Client: Which surface of the target does this minibinder cover? The target is protein E6 from human papillomavirus type 32.

Target sequence: MASTSASSQPSTLYQLCKDFGLTLRNLQICCIWCKNHLTSAEAYAYHFKDLHVVWKKGFPYAACAFCLEFYSKVCALRHYDRSAFWHTVEQETGLLLEEQIIRCAICQKPLSPSEKDHHIYNGRHFRFILNRWTGRCTQCRE

Starting binder: NLYEEAREEIKKMVKLFREKGFDDDADKLQEALDELIEENIDEILKRFEEILTDFEKKHGSGGSSKSPIEDVIN

Consultant: It covers a helical face carrying target F66, F70, Y71, K73, L77 and R78, which meets binder helices 1 and 3. Binder helix 4 reaches a neighbouring patch that includes target W33, Y46, H52, Q108 and R132. Every structure and verdict here comes from computation, with no affinity measured. Each mutant is compared with the working design, meaning the best so far.

Client: What is your best estimate: does S61A strengthen, weaken or preserve binding?

Consultant: It weakens it slightly, by this estimate. Binder loop residue S61 rests against target Y71, and alanine keeps that contact while adding target W33. The contacts don't explain the small decline. The starting binder remains the working design.

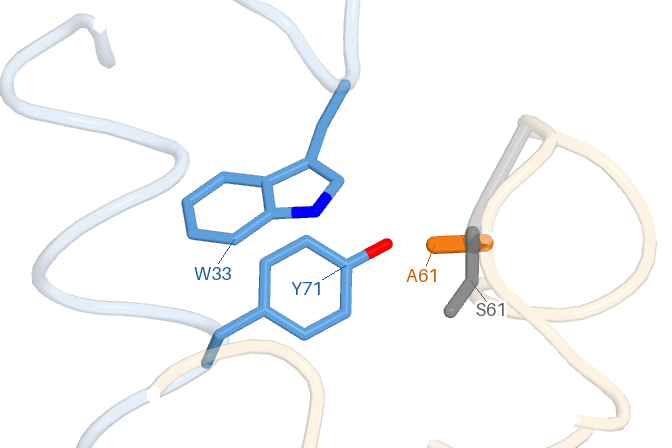
S61A beside target W33 and Y71, with the old side chain gray, the new one orange and target residues blue. These views use one predicted model apiece and draw its polar contacts as dashes; only those that persist from model to model count as bonds in the text.

Client: Is binding enhanced by M13D with K20G?

Consultant: No, it is predicted to be essentially unaltered. In helix 1, aspartate gives up methionine's contact with target F70 and forms a salt bridge with target K73, though near the like-charged target E69. Glycine all but loses lysine's contact with target F66. Gains and losses may cancel, and neither replacement is kept.

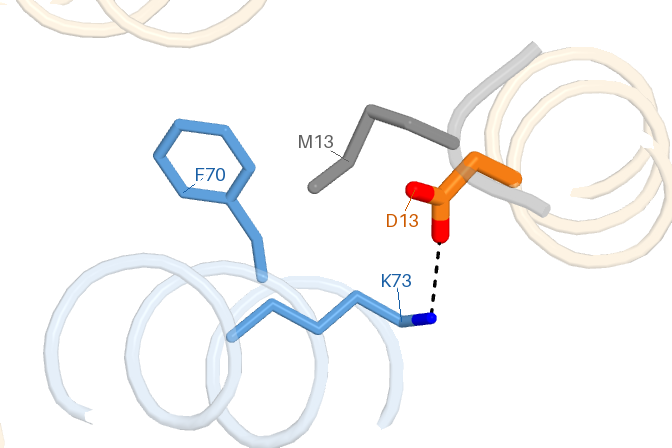
M13D with target F70 and K73.

Client: Explain what K12E does to binding.

Consultant: It enhances predicted binding. Lysine at this helix 1 position sits near target R136, positive against positive. Glutamate removes that pairing and only grazes target K73, so relief of repulsion is the likely benefit. K12E enters the working design.

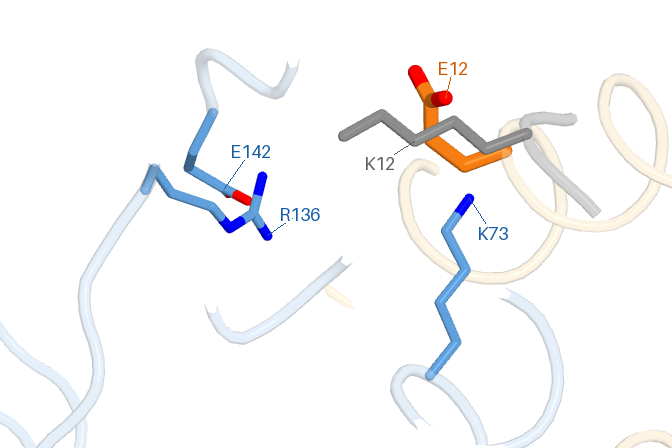
K12E with target K73, R136 and E142.

Client: Classify binding after H59K with I73E as increased, decreased or unchanged.

Consultant: Greatly decreased, in the prediction. Position 59 in helix 3 makes little contact either way. In helix 4, I73 lies against target Q108 and R132; glutamate leaves Q108, gaining a salt bridge to R132 and a backbone hydrogen bond to target H52. Those bonds may not repay stripping water from a charge, but neither replacement is isolated. Both are dropped.

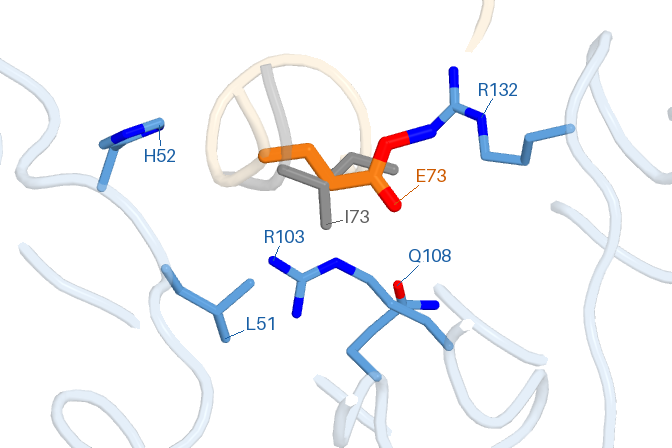
I73E with target L51, H52, R103, Q108 and R132.

Client: Is E56Y better, worse or the same as the working design?

Consultant: Far worse, as modelled. E56 in helix 3 touches target F70 and Y71 and pairs with target R78. Tyrosine hydrogen-bonds to target W33 but loses F70 and the salt bridge, while binder L16 and F17 shed contacts. In this arrangement the ring seems to unsettle neighbouring packing. E56 stays.

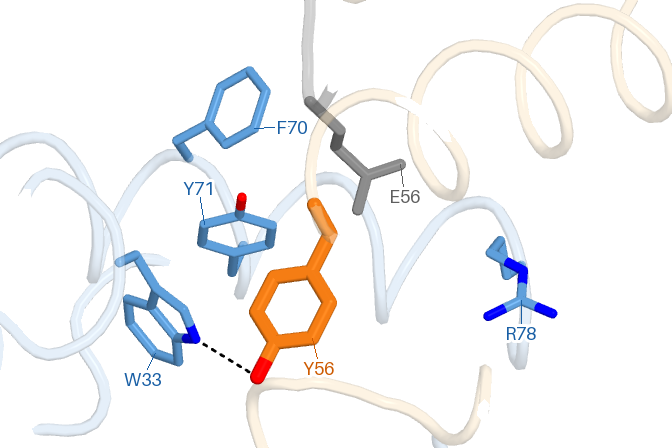
E56Y with target W33, F70, Y71 and R78.

Client: Would F17I hurt how this binder sticks?

Consultant: Yes, it's predicted to hurt. F17 in helix 1 meets the rings of both target F66 and F70, whereas isoleucine reaches only F70. A shorter, branched side chain probably cannot span the pair, so F17 stays.

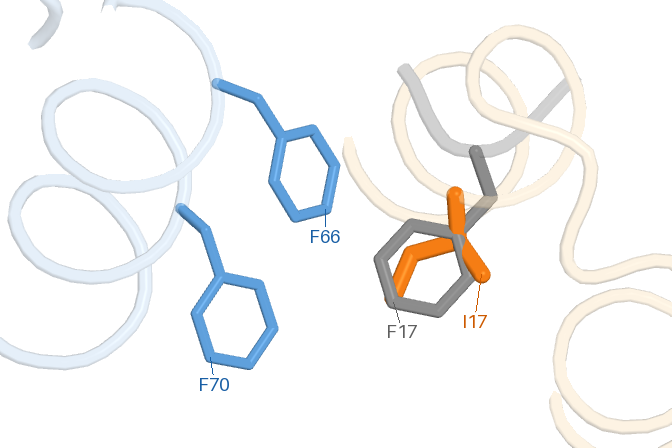
F17I with target F66 and F70.

Client: By your estimate, does K20F with F22Y strengthen, weaken or preserve binding?

Consultant: It strengthens it, by this estimate. At position 20 in helix 1, phenylalanine keeps lysine's contact with target F66 and adds target A65. In the following loop, tyrosine leans on F66 as phenylalanine did. A ring plausibly suits this nonpolar patch, but the credit cannot be divided. Both replacements are carried forward.

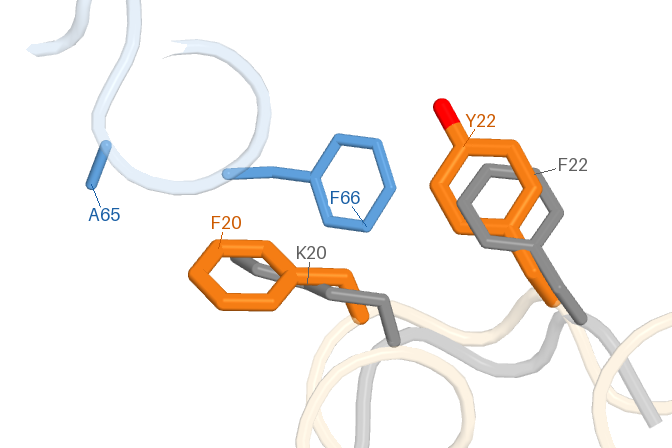
K20F and F22Y with target A65 and F66.

Client: Is binding enhanced by E12K?

Consultant: No, it is predicted to diminish. In the current working design, E12 forms a salt bridge with target K73. Lysine trades it for one with target E142 and again sits near the positive target R136. This supports a local preference for negative charge, and E12 is retained.

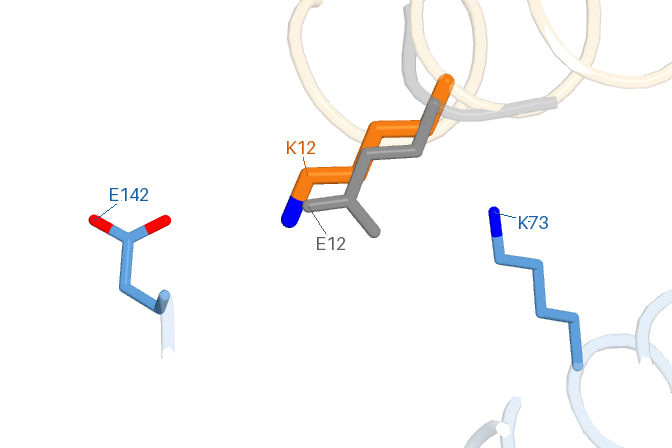
E12K with target K73 and E142.

Client: Explain what F55I does to binding.

Consultant: It leaves computed binding about unchanged. F55 in helix 3 touches target F66 and F70, and isoleucine keeps only F70. Binder L52 gains contact with that same ring, perhaps compensating. The replacement is not adopted.

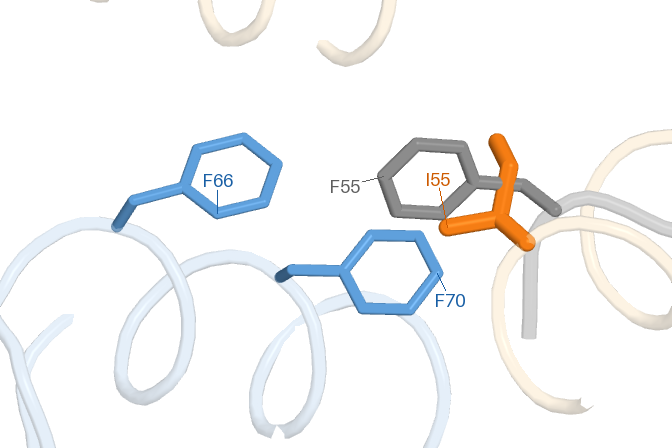
F55I with target F66 and F70.

Client: How would you classify the effect of S61W with I69Q?

Consultant: Predicted binding is decreased. Where serine makes only glancing contact, tryptophan lies against target W33, C67 and F70. In helix 4, glutamine loses isoleucine's contact with target C75 and hydrogen-bonds to target S72. Either loop bulk or added polarity could be responsible, and neither is kept.

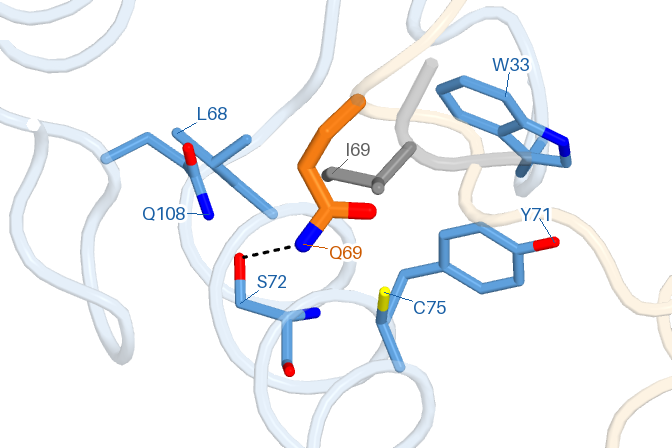
I69Q with target W33, L68, Y71, S72, C75 and Q108.

Client: Is F17V better, worse or the same for binding?

Consultant: Far worse, by prediction. Like isoleucine, valine holds target F70 but loses target F66, and binder F20 also comes away from target A65. The decline from phenylalanine to isoleucine to valine suggests that position 17 needs size and reach; branching near the backbone may also strain the helix. F17 stays.

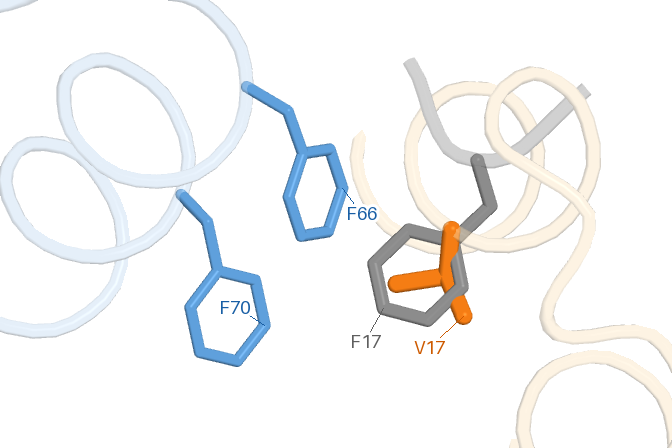
F17V with target F66 and F70.

Client: Would S61M hurt binding?

Consultant: No, no real effect is expected. Serine only brushes target W33 and Y71, while methionine settles against both, plus target C34, C67 and F70. Meanwhile binder E12 loses its salt bridge to target K73. The broader contact brings no clear gain, so S61 remains.

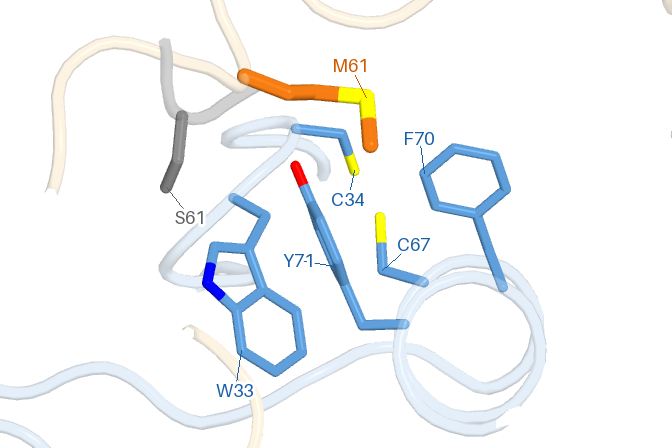
S61M with target W33, C34, C67, F70 and Y71.

Client: What is your estimate for F20L with G60Y: stronger, weaker or preserved binding?

Consultant: Much weaker, by this estimate. Leucine keeps target F66 but loses target A65. Loop residue G60 hardly meets the target, whereas tyrosine lodges among target W33, C34, C67, F70 and Y71, and binder L16 and E56 lose F70. The ring may displace useful packing or restrict the loop, though its effect isn't isolated. Both are discarded.

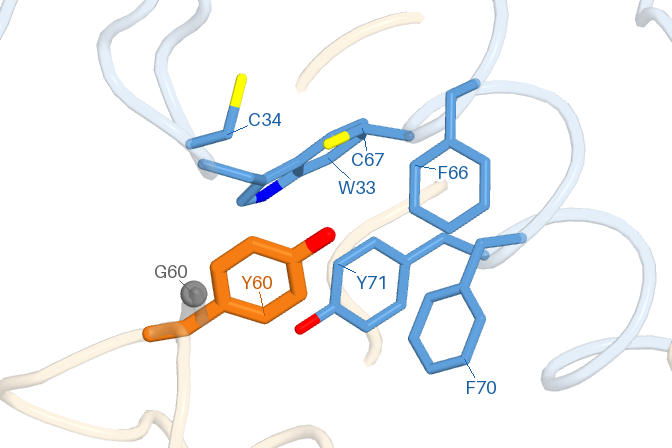
G60Y with target W33, C34, F66, C67, F70 and Y71.

Client: Is binding enhanced by S65N?

Consultant: No, it is essentially unaltered in the model. Neither serine nor asparagine makes lasting target contact from this loop position, which probably explains the indifference. The working design stands.

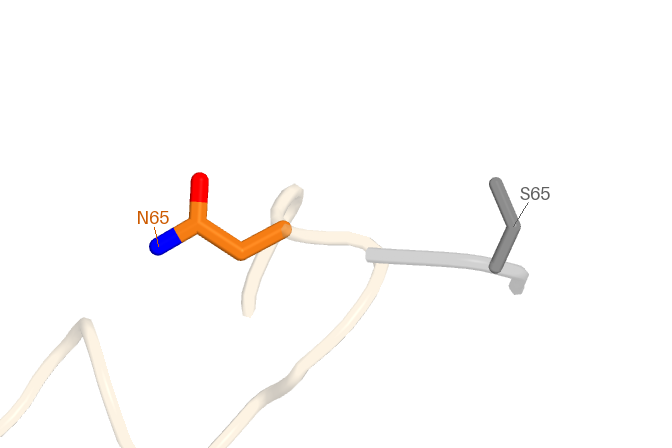
S65N, with the old binder laid onto the new pose and no target residue close enough to draw.

Client: Explain what I69E does.

Consultant: It leaves predicted binding about the same. Isoleucine in helix 4 contacts target Y71, S72, C75 and Q108; glutamate keeps Y71 and picks up target W33. The contacts don't show why a charge and reduced packing are tolerated. I69 is retained.

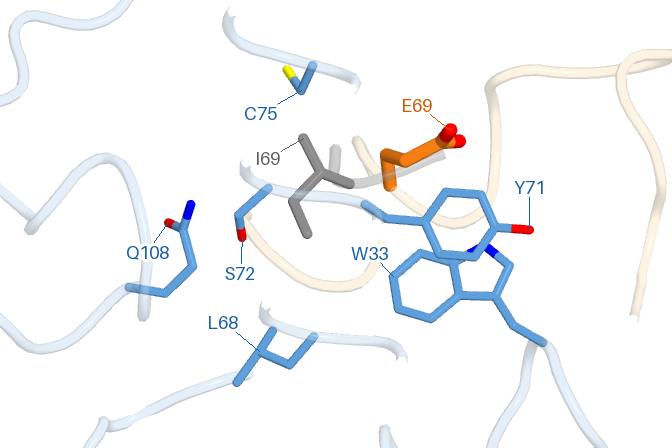
I69E with target W33, L68, Y71, S72, C75 and Q108.

Client: Classify binding after F20T as increased, decreased or unchanged.

Consultant: Roughly unchanged, as computed. Threonine loses target A65 but still touches target F66, and binder L52 gains target F70 and V74. So the ring at position 20 appears dispensable here, which cautions against crediting it alone for the earlier gain. F20 stays.

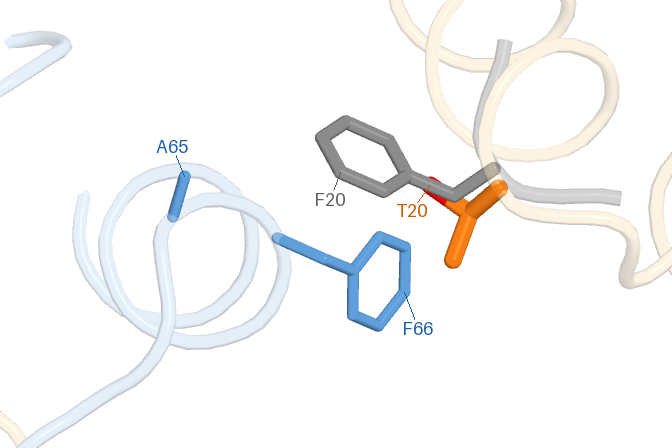
F20T with target A65 and F66.

Client: Is F20V with I69L better, worse or the same as the working design?

Consultant: Worse, by prediction. Valine keeps only target F66, as threonine does. Leucine loses target Y71, and nearby binder E70 loses its salt bridge with target R132. A shift in helix 4 is a possible cause, but I69E loses that bridge without penalty, so the explanation is uncertain. Neither is kept.

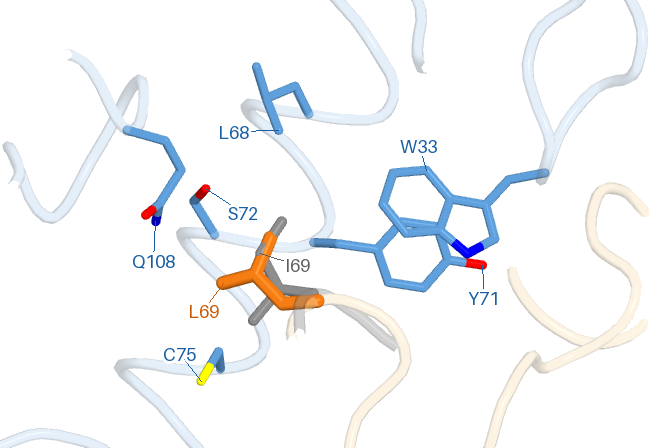
I69L with target W33, L68, Y71, S72, C75 and Q108.

Client: Would E9R hurt how the binder sticks?

Consultant: No, it's predicted to help, actually. E9 in helix 1 has no stable target contact, while arginine lies against target L77, presumably using its long nonpolar stem. Binder E12 moves from target K73 to L77, and binder M13 from target F70 and K73 to V74 and L77. The benefit may come from this reseating of the helix. E9R joins the working design.

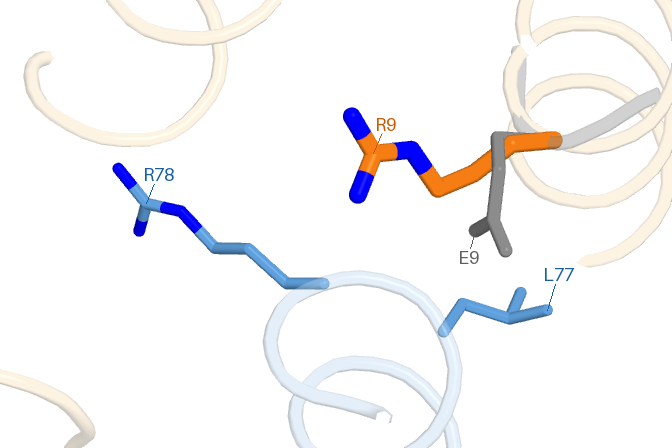
E9R with target L77 and R78, the old binder laid onto the new pose.

Client: Does E56W strengthen, weaken or preserve binding, by your estimate?

Consultant: It preserves it, by this estimate. The salt bridge to target R78 gives way to packing against target V74 and R78. An aromatic face against arginine may compensate, a contact tyrosine lacks in the earlier design. The bridge is therefore not always needed, although the two mutants start from different designs. E56 is kept.

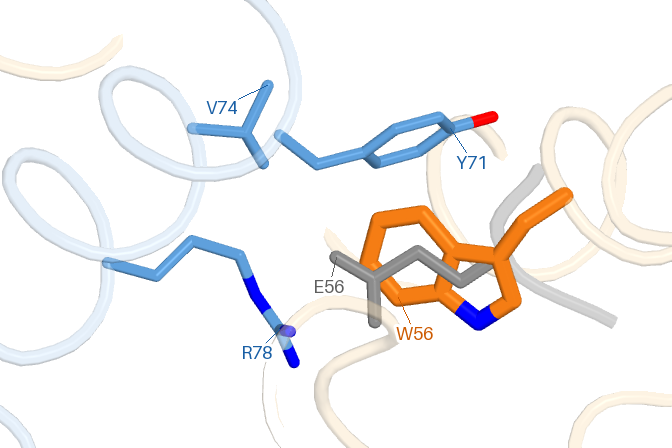
E56W with target Y71, V74 and R78.

Client: Which design comes out best overall?

Consultant: The one carrying E9R, K12E, K20F and F22Y. Its predicted binding is far better than the starting binder's, and its interface is modelled with confidence.

Final sequence: NLYEEARERIKEMVKLFREFGYDDDADKLQEALDELIEENIDEILKRFEEILTDFEKKHGSGGSSKSPIEDVIN

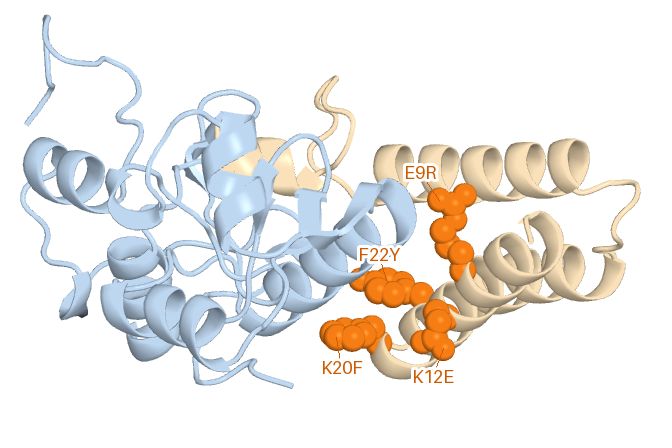
The final complex, with the target pale blue, the binder pale orange and side chains that differ from the start as orange spheres.

Client: What does this target want from a binder?

Consultant: The predictions favor nonpolar cover along the target helix from F66 to L77, supplied by binder M13, L16, F17, F20, Y22 and F55. Position 17 shows the clearest need, preferring phenylalanine to smaller branched residues. F20 and Y22 help as a pair, though position 20 accepts threonine, and 55 accepts isoleucine. On helix 1, the predictions also favor arginine over glutamate at 9, reaching target L77, and glutamate over lysine at 12.

Target R78 is met by polar binder residues E49, T53 and E56. Tryptophan can stand in at 56 when it lies against that arginine. On helix 4, binder P68, I69, V72 and I73 cover the neighbouring patch, V72 bonds backbone to backbone with target H52, and E70 pairs with target R132. These roles rest mainly on modelled contacts, and position 69 tolerates glutamate.

The predictions argue against shrinking F17, placing lysine near target R136, or using tyrosine at 56. They also disfavor the pairs H59K with I73E, F20L with G60Y, S61W with I69Q, and F20V with I69L. Larger side chains at loop positions 60 and 61 touch more of the target, yet no mutant carrying one improves predicted binding.